# Nanobody side chains at the surface of a receiver domain

The target is a response regulator receiver domain-containing protein.

Target sequence: MKKQIVVVEDNYSIRELIEYILEDYQIEVISFGTAGDFRNAMAGVNPDLYLLDIMLPDGNGVDLCQELKAEPASRETPIIMMSAHFDEGQVECGAEDFIAKPFDIDNLISRIEHQIA

Starting nanobody, numbered sequentially along the chain: EVQLLESGGGEVQPGGSLRLSCAASGFTLSDYNASWYRQAPGKQREWVSTIFSRGLILYAESVKGRFTISRDNAKNTLYLQMSSLRAEDTAVYYCAAAKKEYTIVEDFGLLGYDYWGQGTLVTVKP

Folding the sequences together gives this model.
């Protein structure tokens, strides 16, 4: 049982809590605090889902989403976007779902399970 | 009967240190997520820190680097080591325990607690 999720999120406590909770669901989390750290590692990971924050300290998660959708190896992998502002960017990168911050973690898990079932 | 009992409060000068204890009886504390909260006069109760049953530790940003939460399972006791105390840390400090239930709404406190202590007063002199 080795579903794997990549999380790109700059808030350390959010990354830690997601990893902690998903452990109960037998989901491995690989997390990055910046877009740059993710880009440096992205050829080496092949997760079942990407969870991307739109607002990153060194870039925009929409750009990461577009990059992932452009690559054949990752094009079919579900992407959920997290945003502090819900309205304008959520559909332009091909992401499968969107969750607004602040979020109920149970809602996040339900969305993840929907995408990787 | 179930009880959480805080101790260790008192008066301290700015920059000083205190260690709060919360002794649990009637249940096994390590099976629970255990938290410290505080309430200054006229203010809403505010989350300080949580140690989760499986060992994850989170702190409120206002206390990060100054406070350390810990748990002694043999003594069934939760601790809060406070250092570099400031006047704004003056409050009644409460411990609380929750078996489960995660919901996050920008802060990292838990929404529901099964048990609460009666509180211990910490006063940091102006």
């Amino acid at each position: 049982m080795k579903k794997q999720i990549v999380v790109v999120e700059d808030n350390y406590s959010i990354r830690e809590l997601i990893e902690y909770i998903l452990e109960d669901y037998q989901i491995e989390v690989i997390s990055f605090g910046t877009a740059g750290d993710f880009r440096n590692a992205m050829a080496g990971v092949n997760p079942d889902l990407y969870l991307l924050d739109i607002m990153l300290p060194d870039g925009n998660g929409v750009d990461l989403c577009q990059e992932l959708k452009a690559e054949p190896a990752s094009r079919e992998t579900p992407i959920i976007m997290m945003s502090a502002h819900f309205d304008e960017g959520q559909v332009e990168c091909g992401a499968e779902d969107f969750i607004a911050k602040p979020f109920d973690i149970d809602n996040l898990i339900s969305r993840i399970e929907h995408q990787i079932a | 009967e179930v009880q959480l009992l805080e101790s260790g409060g008192g008066e301290v000068q700015p920059g000083g240190s205190l260690r709060l204890s919360c002794a649990a009886s009637g249940f096994t504390l390590s099976d629970y997520n255990a938290s410290w909260y505080r309430q200054a006069p006229g203010k809403q109760r505010e989350w300080v820190s949580t140690i989760f049953s499986r060992g994850l530790i989170l702190y409120a940003e206002s206390v990060k680097g100054r406070f350390t939460i810990s748990r002694d399972n043999a003594k069934n006791t939760l601790y809060l080591q406070m250092s570099s105390l400031r006047a704004e840390d003056t409050a009644v400090y409460y411990c609380a325990a929750a078996k489960k239930e995660y919901t996050i709404v920008e802060d990292f406190g838990l929404l529901g607690y099964d048990y609460w202590g009666q509180g211990t007063l910490v006063t940091v002199k102006p």

All structures and outcomes here are computed predictions, and binding has not been measured.

## CDR2 contacts and CDR3 position 103

Binder L58, in CDR2, rests against target S13. What does L58I do?

Result: The mutant ranks lower than the starting design, so leucine stays. No reliable pose is predicted, which leaves no contacts to explain why so similar a side chain falls short.

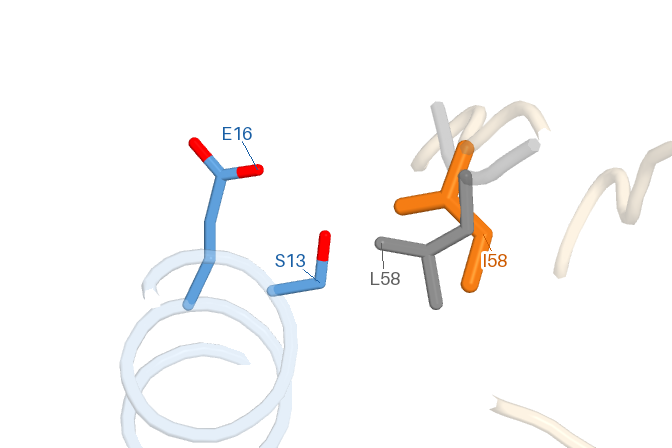
L58I near target S13 and E16, with the old side chain gray, the new one orange and target residues blue. Throughout, dashed lines are the polar contacts of just the one model drawn; the text goes by what most predictions agree on, which may be fewer bonds.

Binder R54, also in CDR2, forms salt bridges with target E23 and D24. It lies against target Y20 too, with hydrogen bonds involving the backbone of each residue. How does R54L fare?

Result: It ranks far lower and is dropped. The complex cannot be modelled with confidence, but leucine has neither a charge nor side-chain hydrogen-bond donors, so losing arginine's polar interactions is a plausible cause.

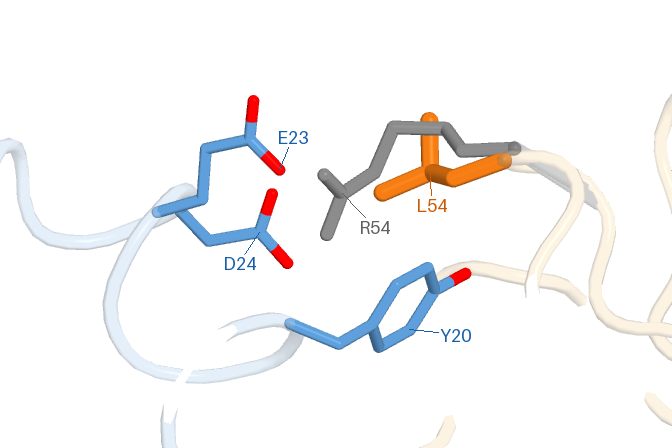
R54L laid onto the earlier design's pose, with target Y20, E23 and D24.

In CDR3, binder T103 touches target D104. Does removing its methyl group with T103S matter?

Result: The mutation is predicted to be tolerated, ranking about level with the start, and threonine is retained. Serine only grazes target P102 and F103. The methyl group seems to contribute little here.

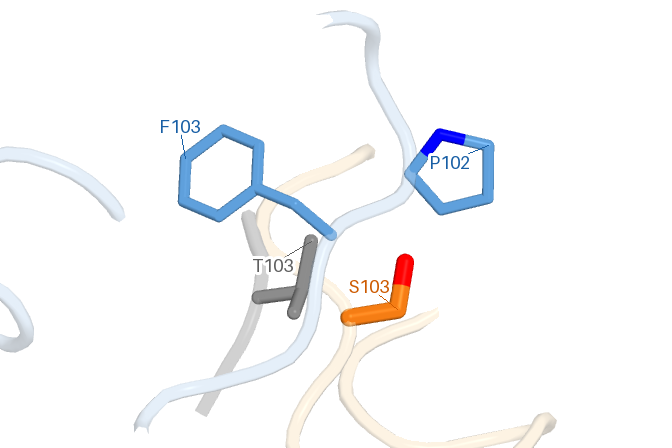
T103S beside target P102 and F103, with the old binder laid onto the new pose.

The ring of binder F52, in CDR2, sits against L17 and Y20 on a target helix. What happens with the larger ring of F52W?

Result: This mutation is predicted to be damaging, and the start remains the best design so far. Tryptophan may be too bulky, though the pose is too uncertain to show that.

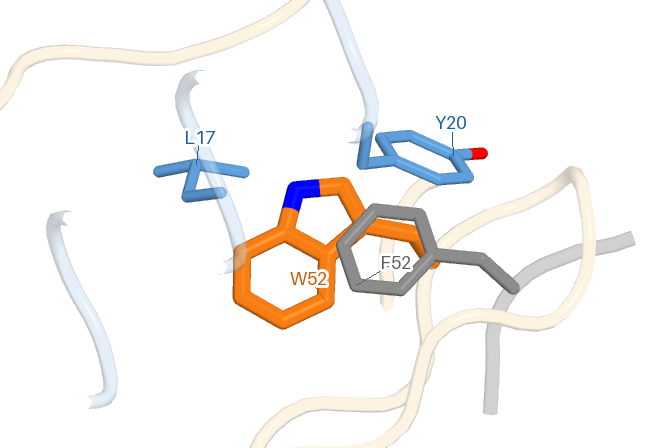
F52W with target L17 and Y20.

## CDR3 and CDR2 position 53

Binder E101, in CDR3, makes no consistent contact with the target. Where does E101I rank?

Result: It ranks far higher and becomes the best design so far. Isoleucine nestles against target L17, Y20 and I21, a nonpolar patch that probably suits a hydrocarbon side chain much better than a carboxylate, which is costly to remove from water. Elsewhere, binder S53 gains a hydrogen bond to target Y20, binder L58 reaches target Y12, and the backbones of binder Y102 and target I105 form a hydrogen bond.

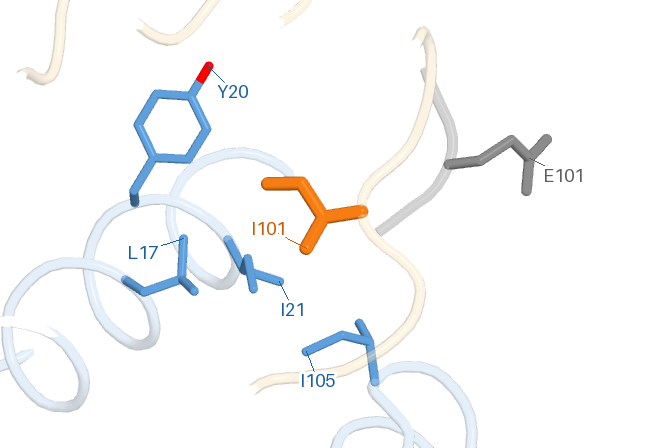
E101I among target L17, Y20, I21 and I105.

Binder I101 now covers target L17, Y20 and I21. What is the effect of I101Q, which puts in a polar but uncharged side chain?

Result: The mutant ranks lower, and isoleucine is kept. Glutamine finds no lasting contact. Binder Y102 now leans on target L17, I21 and I105, while binder I104 loses target I21. This suggests that the benefit of isoleucine goes beyond removing a negative charge and includes its own nonpolar packing.

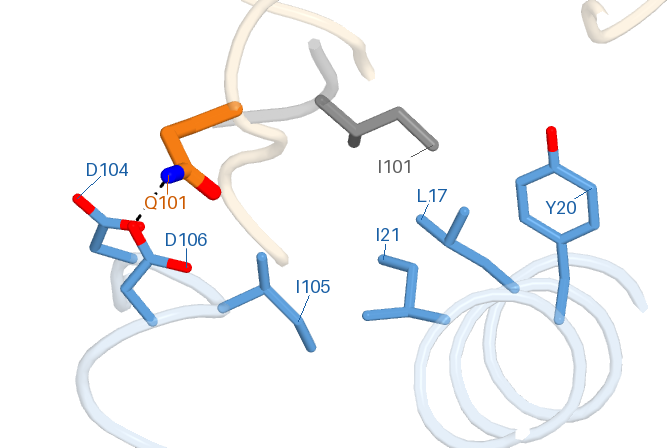
I101Q with target L17, Y20, I21, D104, I105 and D106.

Binder S53, in CDR2, hydrogen-bonds to target Y20, and binder T103 now only brushes target P102, F103 and I105. How does S53P + T103W compare with the best design so far?

Result: The pair is predicted to be damaging and is not carried forward. Proline makes only faint contact with target Y20. Tryptophan meets target I14 and forms a backbone hydrogen bond with target F103, while binder Y102 and I104 gain contact with target D104 and P102, respectively.

Against that, binder L58 loses target Y12, binder I101 loses target Y20, and the backbone bond between binder Y102 and target I105 disappears. CDR3 may be sitting less favorably, but this mutant alone cannot assign the cost to either mutation.

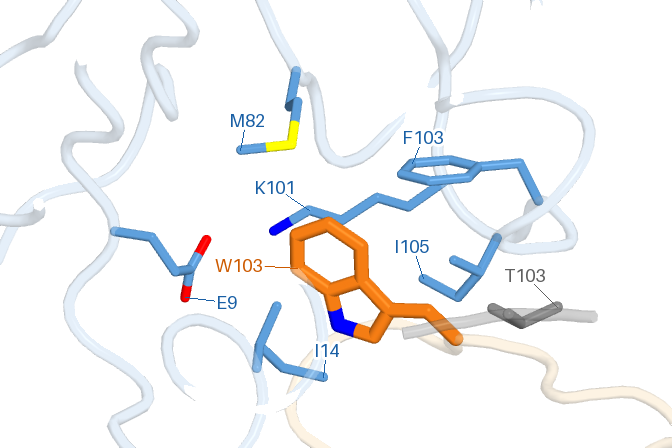
T103W with target E9, I14, M82, K101, F103 and I105, the old binder laid onto the new pose.

Binder S53 still has its hydrogen bond to target Y20. Binder F108, in CDR3, touches target S13 and I14 in the starting design but has no stable partner in the best design so far. How does S53P + F108G compare?

Result: This pair ranks higher, and both mutations join E101I. Proline just skims target Y20, and glycine scarcely reaches target S13. Binder L58 gains contact with target L17, while binder V105 eases away from target P102.

Proline restricts a backbone and glycine frees one, so a change in loop shape could be responsible. Neither mutation is tested alone, and since S53P appears in both a lower-ranked and a higher-ranked pair, its own effect is unresolved.

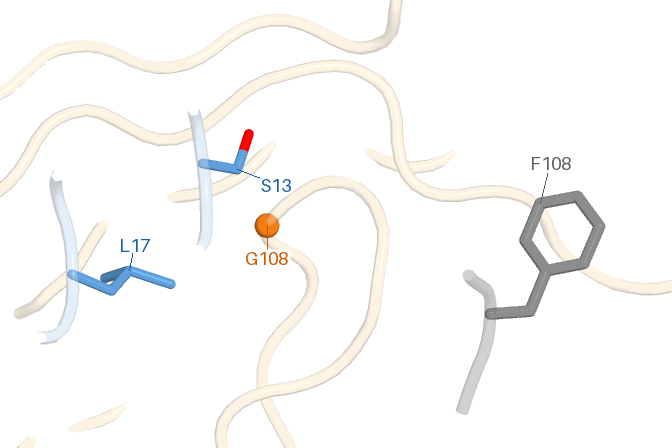
F108G near target S13 and L17, with the old binder laid onto the new pose.

## The target's P102–F103 loop and the helix beside it

Binder I104, in CDR3, sits among target I14, L17, I21, F103 and I105, its backbone hydrogen-bonded to that of F103. Binder R54 still engages target Y20, E23 and D24. What does R54F + I104V do?

Result: The mutant ranks far lower and is set aside, with no dependable pose to inspect. It removes a positive charge at one site and trims a nonpolar side chain at the other, and either could contribute.

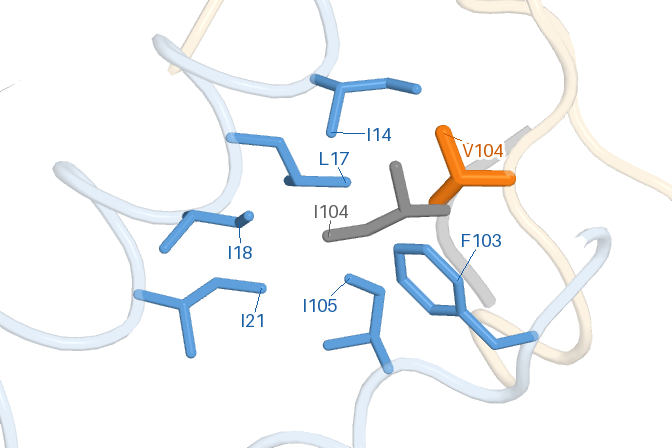
I104V among target I14, L17, I18, I21, F103 and I105.

Binder V105, next along CDR3, makes only glancing contact with target I14 and P102. Does enlarging it with V105I change the ranking?

Result: The ranking is essentially unchanged, so valine stays. The binder's new isoleucine touches the same residues just as lightly, and binder I104 loses target I14. The added carbon appears to find nothing useful to fill.

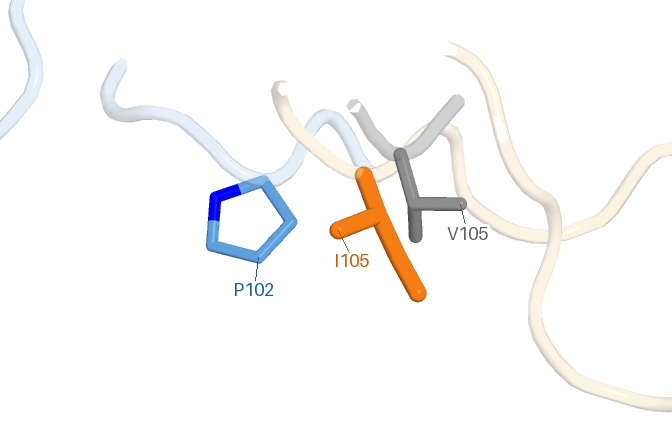
Binder mutation V105I beside target P102.

With binder V105 still at the fringe of target I14 and P102, what comes of shrinking it with V105A?

Result: The mutation is predicted to be advantageous and enters the best design so far. Alanine's own contacts remain marginal, and binder I104 again loses target I14. Farther along CDR3, however, binder L110 now meets target L17 and binder L111 meets target P102. A smaller side chain may let the rest of the loop settle against the target.

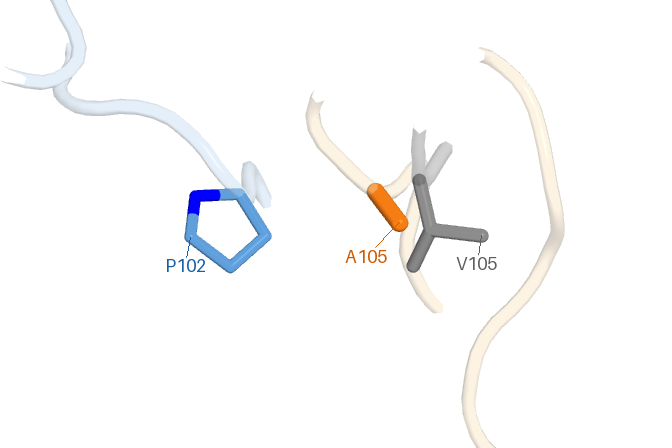
V105A beside target P102.

## Around target L17 and Y20

Binder L56, in CDR2, spans target E16 and Y20, a helical turn apart. How does L56V fare?

Result: Valine ranks lower, and leucine is retained. The mutant keeps contact with target Y20 but not E16, and the backbone of binder R54 loses its hydrogen bond to target Y20. Leucine's extra reach probably lets it bridge the turn and support the neighboring part of CDR2.

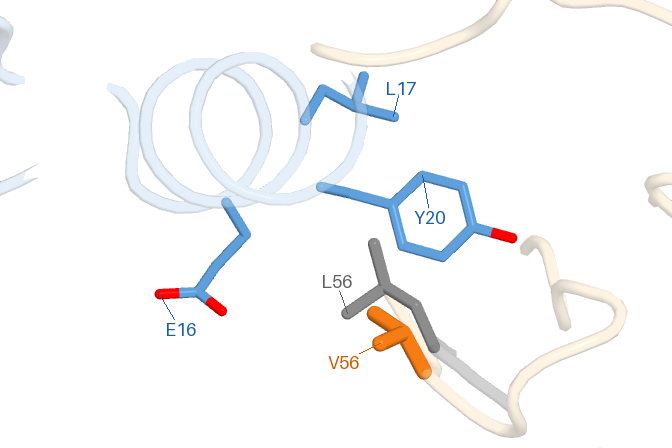
L56V with target E16, L17 and Y20.

Binder R54 pairs with target E23 and D24 while lying against and hydrogen-bonding to target Y20. What is predicted for R54K?

Result: Lysine is predicted to be tolerated, with no clear gain, so arginine stays. Lysine keeps the salt bridge to target D24, the contact with target Y20 and the hydrogen bond from its own backbone to that tyrosine. The bridge to target E23 and the bond to the tyrosine's backbone are gone, and binder I104 loses target I21. A long, positive side chain seems to matter more than arginine's full set of interactions.

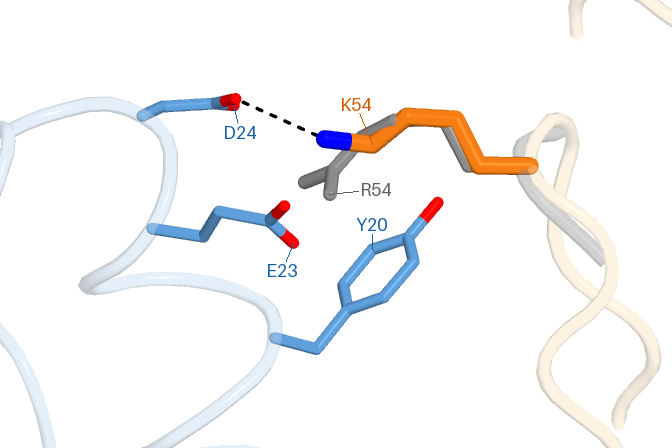
R54K with target Y20, E23 and D24.

In the best design so far, binder I101 lies against target Y20, I21 and I105. Where does I101R rank?

Result: It ranks far lower and is not kept. Arginine leaves the patch and only grazes target D106. Binder Y102 moves onto target I21 and I105 and binder L56 gains target L17, but binder I104 and L110 lose target I21 and L17, respectively. Glutamate, glutamine and arginine all fail to settle on this patch, which points to a need for a nonpolar side chain.

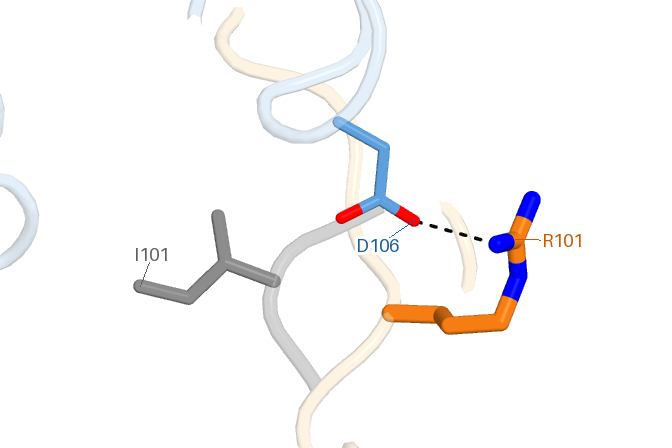
I101R near target D106, with the old binder laid onto the new pose.

Binder E106, in CDR3, rests against K101 on a target strand, while binder R54 holds target Y20, E23 and D24. What is the effect of R54Y + E106M?

Result: The combination is predicted to be severely damaging, and neither mutation is adopted. Methionine contacts target A84 as well as K101. Tyrosine lies against target Y20 without arginine's salt bridges or hydrogen bonds, and binder L56 loses target E16. Those missing polar interactions are a plausible cause, given R54L, but the share due to E106M is unknown.

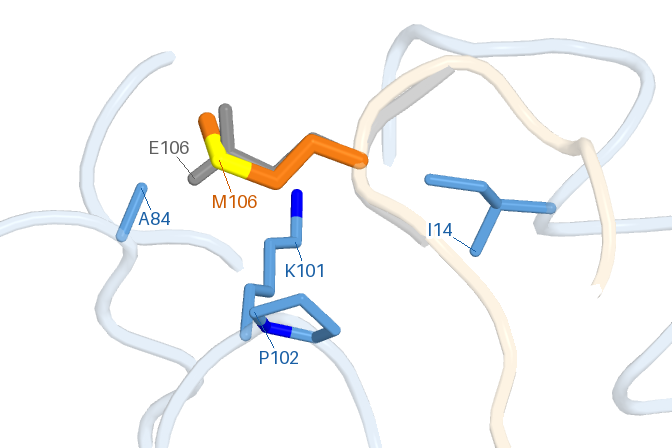
E106M with target I14, A84, K101 and P102.

Binder L110, in CDR3, leans on target L17. What happens with L110Y?

Result: The mutant ranks far lower, so leucine remains. Tyrosine makes no persistent target contact. Although binder I104 regains target I14, binder I101 loses target I105 and binder L111 loses target P102. The larger, rigid ring may not fit where leucine does, disturbing other parts of CDR3.

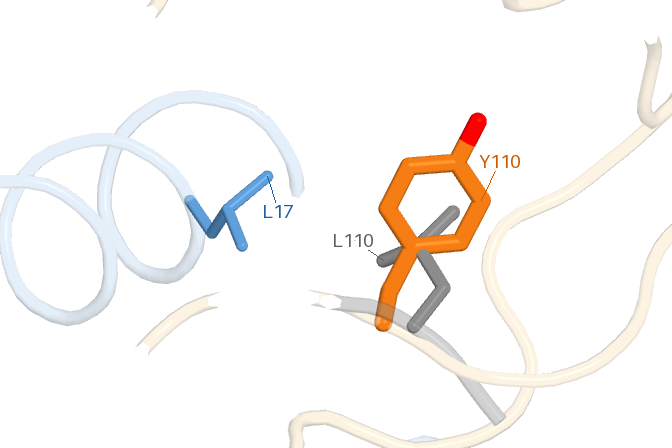
L110Y beside target L17.

Binder R54 combines close contact and hydrogen bonds at target Y20 with salt bridges to target E23 and D24. How does R54F fare on its own?

Result: It is predicted to be severely damaging and is discarded. Phenylalanine still touches target Y20, but the polar interactions vanish. Binder F52 also loses target Y20, and binder I104 loses target I21. Nonpolar contact apparently cannot replace what arginine supplies. R54F could therefore account for the low rank of R54F + I104V, leaving the effect of I104V unknown.

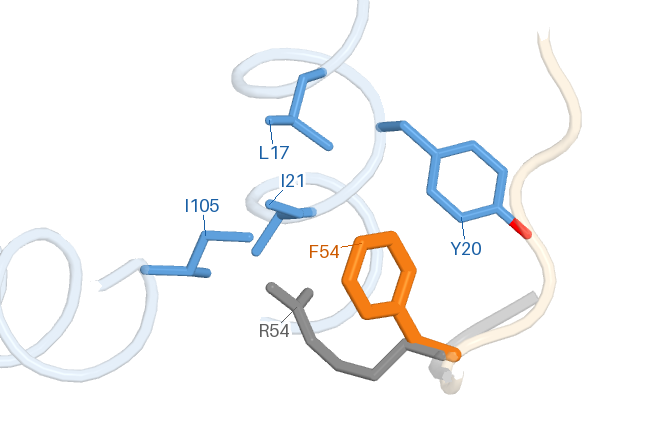
R54F with target L17, Y20, I21 and I105, the old binder laid onto the new pose.

Positively charged binder R54 reaches along target Y20 to the acidic E23 and D24. What does reversing the charge with R54E do?

Result: Glutamate ranks lower, though by less than phenylalanine, and arginine is kept. The new residue touches and hydrogen-bonds to target Y20 but forms no salt bridge. Binder L56 loses target E16, and binder I104 loses target I21. Charge alone would suggest a heavier penalty, so the remaining hydrogen bond, or simply being polar at this site, may soften the loss.

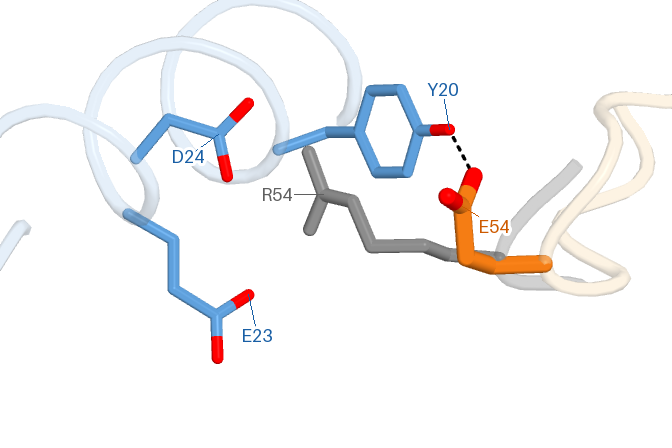
R54E with target Y20, E23 and D24.

## The interface as a whole

The best design overall carries S53P + E101I + V105A + F108G and ranks far higher than the start. Its interface is predicted with confidence.

Final sequence: EVQLLESGGGEVQPGGSLRLSCAASGFTLSDYNASWYRQAPGKQREWVSTIFPRGLILYAESVKGRFTISRDNAKNTLYLQMSSLRAEDTAVYYCAAAKKIYTIAEDGGLLGYDYWGQGTLVTVKP

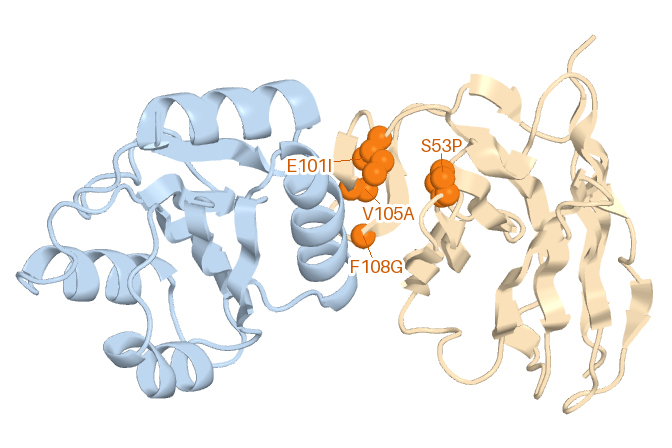
The final complex, with the target pale blue, the binder pale orange and side chains that differ from the start as orange spheres.

The predictions favor a binder that covers the target's nonpolar surface at L17, Y20, I21, F103 and I105. In CDR3, isoleucine at binder position 101 gives the largest gain, and leucine at 110 is much preferred to tyrosine. Binder I104 also lies on this surface, though it is never varied alone, and the backbones of binder Y102 and I104 hydrogen-bond to those of target I105 and F103.

In CDR2, the predictions favor F52, L56 and L58 against the target helix, and a long, positive side chain at 54, either arginine or lysine, beside the target's acidic E23 and D24. Where contact is light, alanine is preferred at binder position 105, and serine does about as well as threonine at 103. Binder P53 and G108 are supported only as a pair.

The binder changes to avoid, according to these predictions, are nonpolar, aromatic or acidic residues at 54, polar or charged residues at 101, tryptophan at 52, tyrosine at 110, and the beta-branched replacements valine at 56 and isoleucine at 58.